Designing a minibinder against a bacterial peptidase M15A domain

The target is a bacterial protein containing a peptidase M15A C-terminal domain. Its site combines loops and short helical stretches, with hydrophobic side chains flanked by charged ones.

Target sequence: MGDLSKNFNRSEFACKGKNCCGHSAAIHPDLVDALQALRDHIGKPLSITSGFRCNRHNKAVGGAEQSFHTLGMAADVSCPAGVSPEELAVIAEEIPLFCEGGIGVYASWVHLDVRQSGKARWRS

Starting binder, a helical protein of 90 residues: VKRLIESFKQYKKIIEEDLKKAPNRKPEIRIRLFEDNIGYIRAWKPYVEDRIRRQRKINEELIEALKLLEELEKLAEKYKKEYIERRTVA

Predicted structure:
């Protein structure tokens, strides 16, 4: 049992910036619930490669101003073994919070967010 | 929304701990902690304010969340005054 959910700890979402605050700030509980549901659906561990980003780190990695990562509402997830980014995105569409949120497909990971401003879909 | 309030209450404790530890931190780290804390609060405020504005009925939980964000902002400003602005004297 993790400290945010069955399979997720706050530390997994911590900002990865050098000399940054190092804490995960307040990770939105909808994001955690959606990721836990996705993890339950897939039956394999999910690796969070980017969760919360402070404004400085977000800028350093080229993140958009006002990125949902800066609100603790987004996570970049590396794909489990045997699951392509396209397949992960299709599975994420079955999770209501991600279905109504943002899903971005990249070469080796998927961006997932629980935005309440309307569905967003993109590819890179 | 209910769990968002819990998250902001937990973040308040994080800011309070940062404030207690500030005298023992390197100056560079103190500045970055301030920047990160105020940046988080300032990102959330307009988001919560927009949510309140778009509601047809008053949502007391969102109003409480905004009040918590305002409280967090006061804590961050206290940190700035006590440990950044007043401690820049050689």
């Amino acid at each position: 049992m993790g400290d945010l959910s069955k399979n997720f700890n706050r530390s997994e979402f911590a900002c990865k910036g050098k000399n940054c605050c190092g804490h995960s700030a307040a990770i939105h509980p909808d994001l955690v619930d959606a990721l836990q549901a996705l993890r339950d659906h897939i039956g394999k561990p999910l690796s969070i490669t980017s969760g919360f980003r402070c404004n400085r780190h977000n800028k350093a990695v080229g993140g958009a101003e006002q990125s949902f990562h800066t609100l603790g509402m987004a996570a970049d997830v590396s794909c489990p073994a045997g699951v392509s980014p396209e397949e992960l995105a299709v599975i994420a569409e079955e999770i209501p919070l991600f279905c109504e949120g943002g899903i971005g497909v990249y070469a080796s990971w998927v961006h997932l967010d629980v935005r309440q401003s309307g569905k967003a879909r993109w590819r890179s | 929304v209910k769990r968002l309030i819990e998250s902001f209450k937990q973040y308040k404790k994080i800011i309070e701990e940062d404030l207690k530890k500030a005298p023992n931190r390197k100056p560079e780290i103190r500045i970055r902690l301030f920047e990160d804390n105020i940046g988080y609060i300032r990102a959330w405020k307009p988001y919560v304010e927009d949510r309140i504005r778009r509601q047809r009925k008053i949502n007391e939980e969102l109003i409480e969340a905004l009040k918590l964000l305002e409280e967090l902002e006061k804590l961050a400003e206290k940190y700035k005054k006590e440990y950044i602005e007043r401690r820049t004297v050689a």

Nothing here is assayed: all structures and all effects on binding are a model's predictions.

Initially, the binder's first helix reaches target H23, A25, P29 and D33, while its second lies across target F52, R56, L71 and M73. Each step makes substitutions in the best binder so far, the parent sequence, and is compared with it.

1. Do Q to W at position 10 and D to F at position 36 reduce predicted binding? Yes, they reduce it. In the parent sequence, binder Q10 grazes target R10, while binder D36 rests on target C54 and forms a salt bridge with R56. Phenylalanine cannot supply that charge, a possible cause, but the variant's placement is too uncertain to tell.

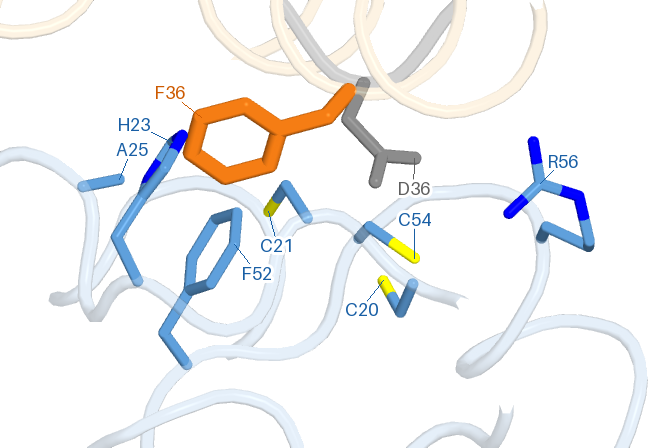
D to F at position 36, overlaid on the parent's pose near target C54 and R56, with the old side chain gray, the new one orange and target residues blue. Here and below, any dashes link polar atoms that lie close in one sampled model; the discussion ignores those that don't recur across predictions.

2. Does the variant with Y to I at position 40 and P to R at position 46 lose predicted affinity? No, it gains a great deal and becomes the parent sequence. On helix 2, isoleucine keeps tyrosine's contacts with target A26 and F52, and arginine brushes target Q116, where proline had no lasting contact. The binder shifts: its F8 meets target P29, its I14 moves from target H23 to R10, and its D36 hydrogen-bonds to target N55. A smaller side chain and a helix freed of proline may both help it settle.

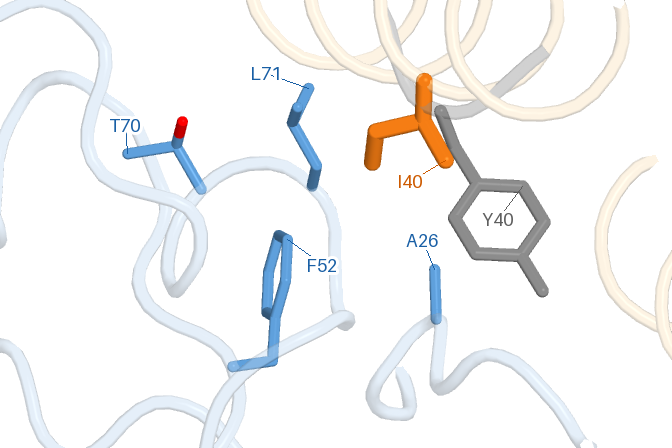
Y to I at position 40, overlaid near target A26, F52 and L71.

3. Please excuse the basic question, but what do L to S at position 4 and N to Y at position 37 do to predicted affinity? They reduce it. Leucine, on helix 1, covers target P29, whereas serine only skims D30 and D33. Tyrosine improves on asparagine's faint touch of target H23, hydrogen-bonding to R10 and meeting A26, but binder L33 leaves target C21. The lost hydrophobic contacts may outweigh the gains.

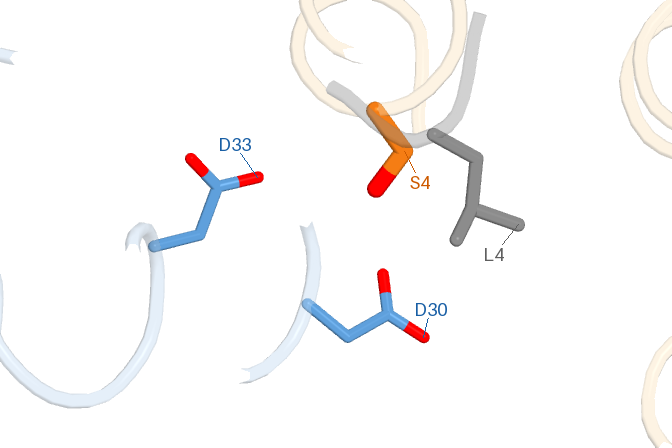
L to S at position 4, overlaid near target D30 and D33.

4. Do L to S at position 4, Q to E at position 10 and L to K at position 33 leave predicted binding unchanged? No, it goes down. Glutamate turns a hydrogen bond with target R10 into a salt bridge. However, serine scarcely reaches target P29, and lysine gives up leucine's snug contact with target C21 and H23. The new charge pairing apparently cannot compensate.

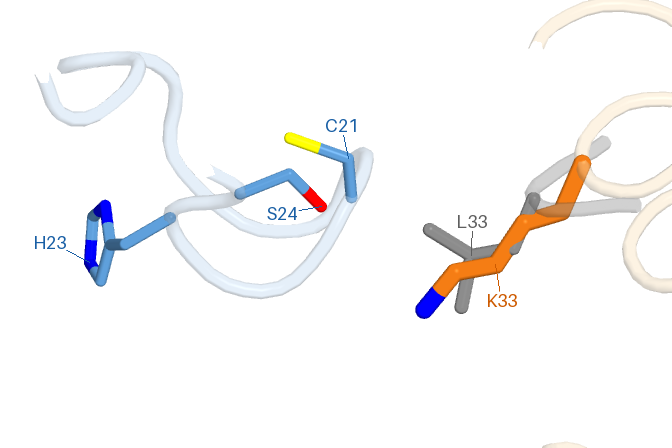
L to K at position 33, with target C21, H23 and S24.

5. Do L to M at position 4, L to Q at position 33 and D to G at position 50 reduce predicted binding? No, they increase it greatly, giving the next parent sequence. Methionine, also hydrophobic, takes over leucine's place on target P29. Glutamine trades close contact with target C21 and H23 for a light touch on C20 and C21, and glycine, like aspartate, only grazes target Q116. These contacts do not explain the gain, and no substitution can be credited alone.

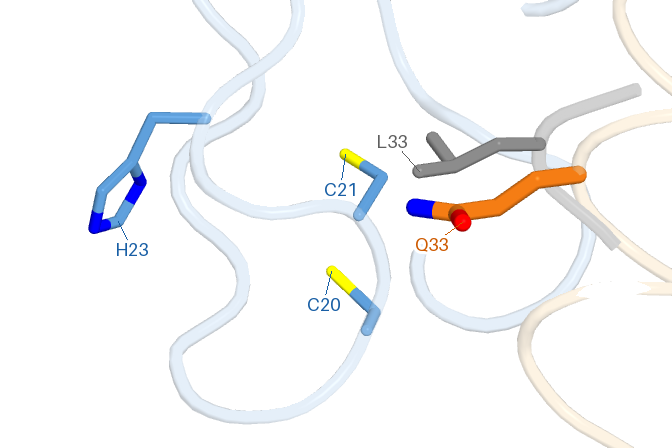
L to Q at position 33, with target C20, C21 and H23.

6. Does the variant with M to S at position 4, P to I at position 23 and K to E at position 74 lose predicted affinity? Yes, it loses much. Serine abandons target P29, and neighbouring binder R3 loses its hydrogen bond to the backbone of target L4. Positions 23, in a loop, and 74, in helix 3, stay off the interface, though either could affect the fold.

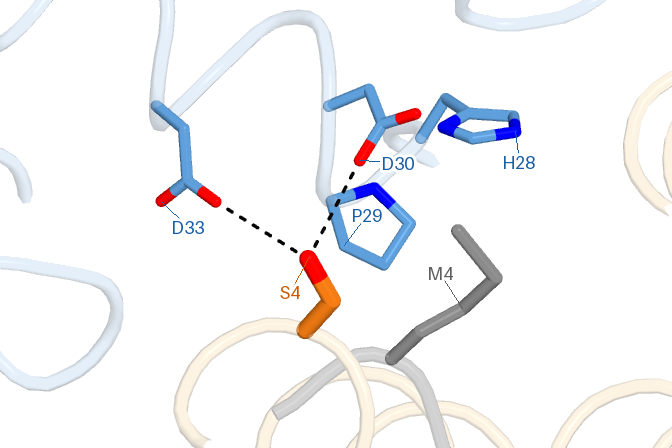
M to S at position 4, with target P29, D30 and D33.

7. What do M to L at position 4, S to P at position 7 and D to S at position 36 do to predicted affinity? They reduce it sharply. The binder shifts, and its residue 4 and F8 both leave target P29. Proline meets target H28 and P29, but may distort helix 1. Serine lies against target C21, without aspartate's hydrogen bond to N55. Leucine sat on target P29 in earlier designs, so the other substitutions are likelier causes.

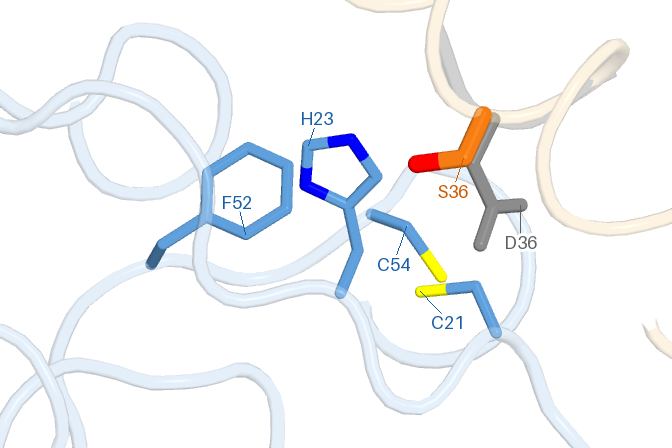
D to S at position 36, overlaid near target C21, F52 and C54.

8. Do Q to K at position 33 and E to Q at position 61 leave predicted binding unchanged? No, it falls steeply. Lysine hydrogen-bonds to target S24 and the backbone of C21, where glutamine made only glancing contact. Position 61, in helix 3, has no steady target contact in either form. The contacts leave the drop unexplained.

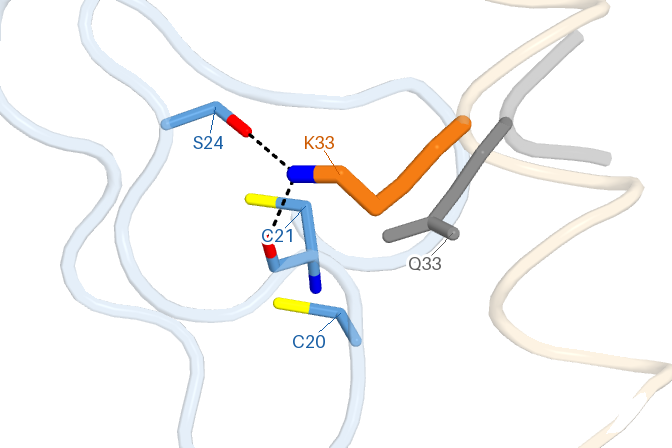
Q to K at position 33, with target C20, C21 and S24.

9. Do M to S at position 4 and Q to E at position 10 reduce predicted binding? Yes, they reduce it. Serine hydrogen-bonds to target D30 instead of covering P29, which seems a poor exchange. Glutamate loses glutamine's hydrogen bond to target R10 and this time forms no salt bridge, despite the opposite charges.

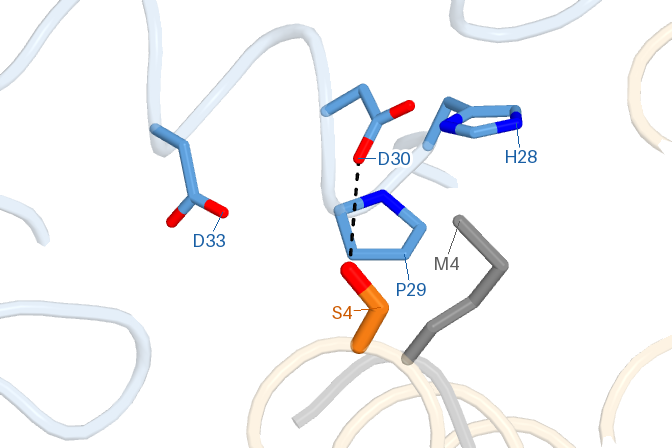
M to S at position 4, with target H28, P29 and D30.

10. Does the variant with I to W at position 14, R to N at position 32 and D to N at position 36 lose predicted affinity? No, affinity is roughly preserved, and the parent sequence stays. Tryptophan extends isoleucine's contact with target R10 to L4. Binder N32 removes a positive charge beside target R56 and hydrogen-bonds to the backbone of C20. Binder N36 keeps the bond to target N55 and adds contacts with its backbone, F52 and C54. Binder Q10 loses its bond to target R10, however, and the extra contacts bring no clear benefit.

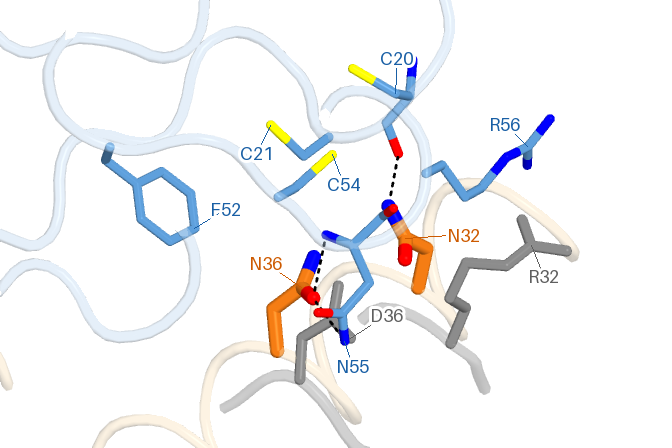
D to N at position 36 and R to N at position 32, with target C20, N55 and R56.

11. What do M to S at position 4 and I to L at position 31 do to predicted affinity? They reduce it greatly, and the binder cannot be placed reliably. Losing methionine's cover of target P29 would fit the earlier serine variants. Binder I31 has no steady target contact, so leucine might act through the fold.

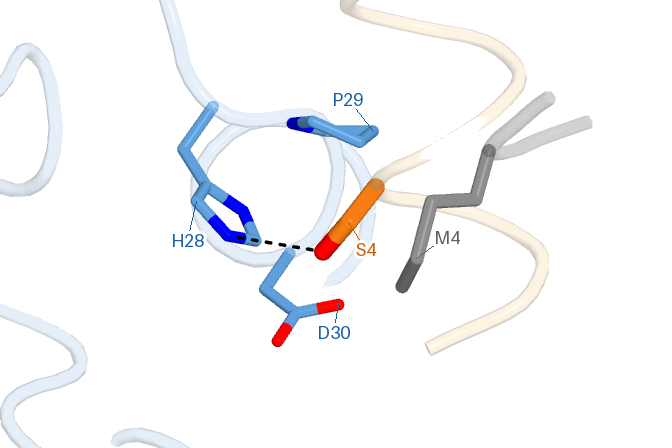
M to S at position 4, with target H28, P29 and D30.

12. Do S to T at position 7 and D to N at position 36 leave predicted binding unchanged? No, it goes far down, with no dependable pose. In the parent sequence, these positions meet target P29 and N55 respectively. Asparagine is tolerated in step 10, albeit with different partners, so suspicion falls on threonine, whose branched side chain may crowd target P29.

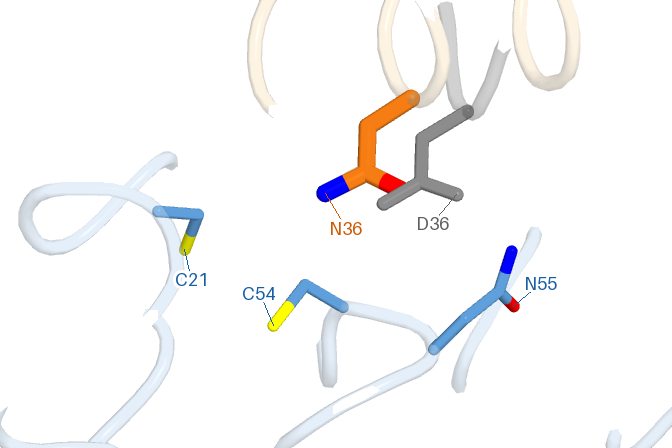
D to N at position 36, with target C21, C54 and N55.

13. Do M to N at position 4, Y to E at position 47 and R to H at position 54 reduce predicted binding? Yes, severely, and the pose is uncertain. Binder Y47 normally lies against target H28, M73 and Q116 and hydrogen-bonds to D30. Glutamate removes that ring and could repel target D30, while asparagine is a polar replacement beside target P29. Binder R54 only brushes target Q116 to begin with.

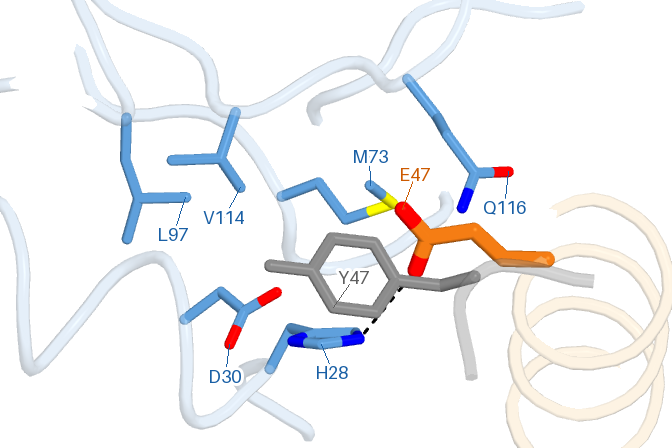
Y to E at position 47, with target H28, D30, M73 and Q116.

14. Does the variant with R to K at position 3, I to L at position 40 and R to N at position 46 lose predicted affinity? Yes, heavily, with no trustworthy placement. Binder R3 forms a salt bridge with target D33 and hydrogen-bonds to the backbones of L4 and P29, a network lysine may not span. Leucine could fit target A26 and F52 differently from isoleucine. Binder R46 has little contact to lose.

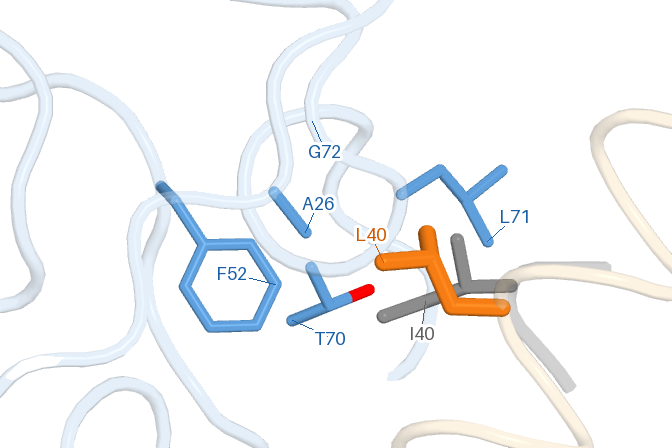
I to L at position 40, with target A26, F52 and L71.

15. What do Y to D at position 11, G to A at position 39 and R to E at position 54 do to predicted affinity? They reduce it greatly, leaving the pose unresolved. Aspartate puts a charge where tyrosine rests on target A26, and alanine adds bulk near target L71. Glutamate reverses a charge at the edge, by target Q116. Any of these could contribute.

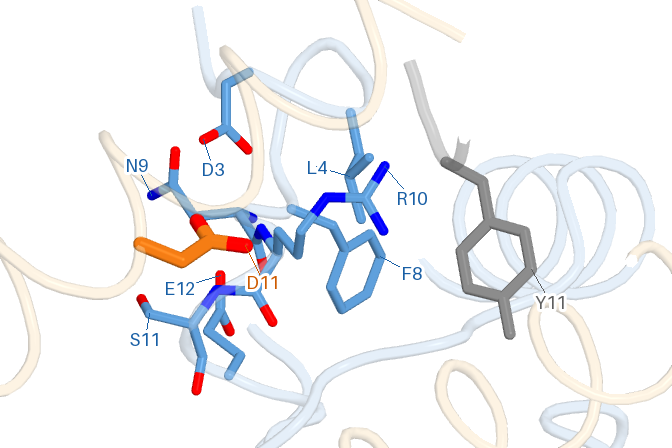
Y to D at position 11, overlaid on the parent's pose near target L4, R10 and E12.

16. Do Q to K at position 33 and K to E at position 74 leave predicted binding unchanged? Yes, essentially, so the parent sequence stays. Lysine again replaces a light touch with hydrogen bonds to target C21 and S24, and position 74 remains off the interface. Both look tolerated, which suggests that the losses trace to position 61 in step 8, and to position 4 or 23 in step 6.

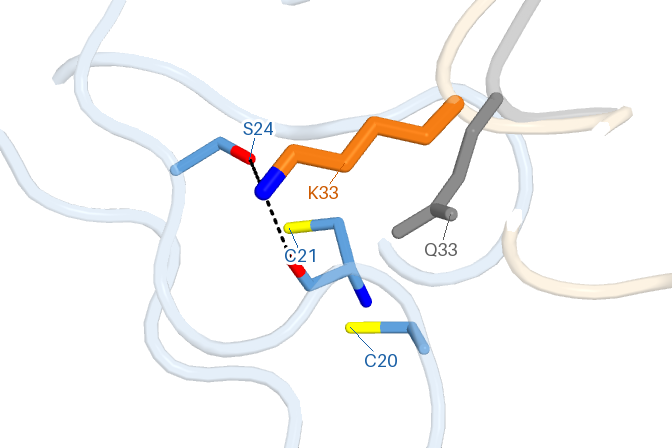
Q to K at position 33, with target C20, C21 and S24.

The best design is the step 5 variant, which also carries the substitutions from step 2. It has a confidently modelled interface and is predicted to bind far better than the starting binder.

Final sequence: VKRMIESFKQYKKIIEEDLKKAPNRKPEIRIRQFEDNIGIIRAWKRYVEGRIRRQRKINEELIEALKLLEELEKLAEKYKKEYIERRTVA

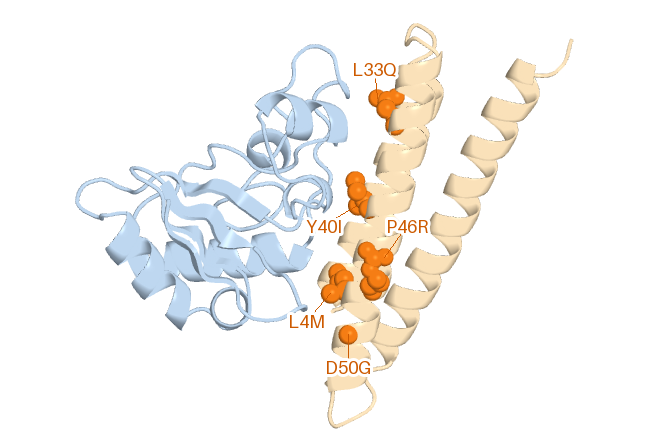
The final complex, with the target pale blue, the binder pale orange and side chains that differ from the start as orange spheres.

What does this target want from a binder? Because substitutions come in groups, each preference is an inference. On helix 1, the predictions favor hydrophobic cover for target P29, from binder M4 and F8, with a small S7 alongside. Binder R3 pairs with target D33, Q10 hydrogen-bonds to target R10, and Y11 rests on target A26.

On helix 2, they favor a compact hydrophobic I40 against target A26 and F52, and aromatic W44 and Y47 around target H28 and M73. Position 36 suits aspartate, or perhaps asparagine, bonding to target N55, while binder R51 pairs with target D30. Position 33 accepts glutamine or lysine.

The predictions disfavor variants with small polar residues at position 4, proline or threonine at 7, or acids replacing the tyrosines at 11 and 47. They also favor keeping binder E61, although it lies off the interface, and give no reason to expect that extra hydrogen bonds alone improve binding.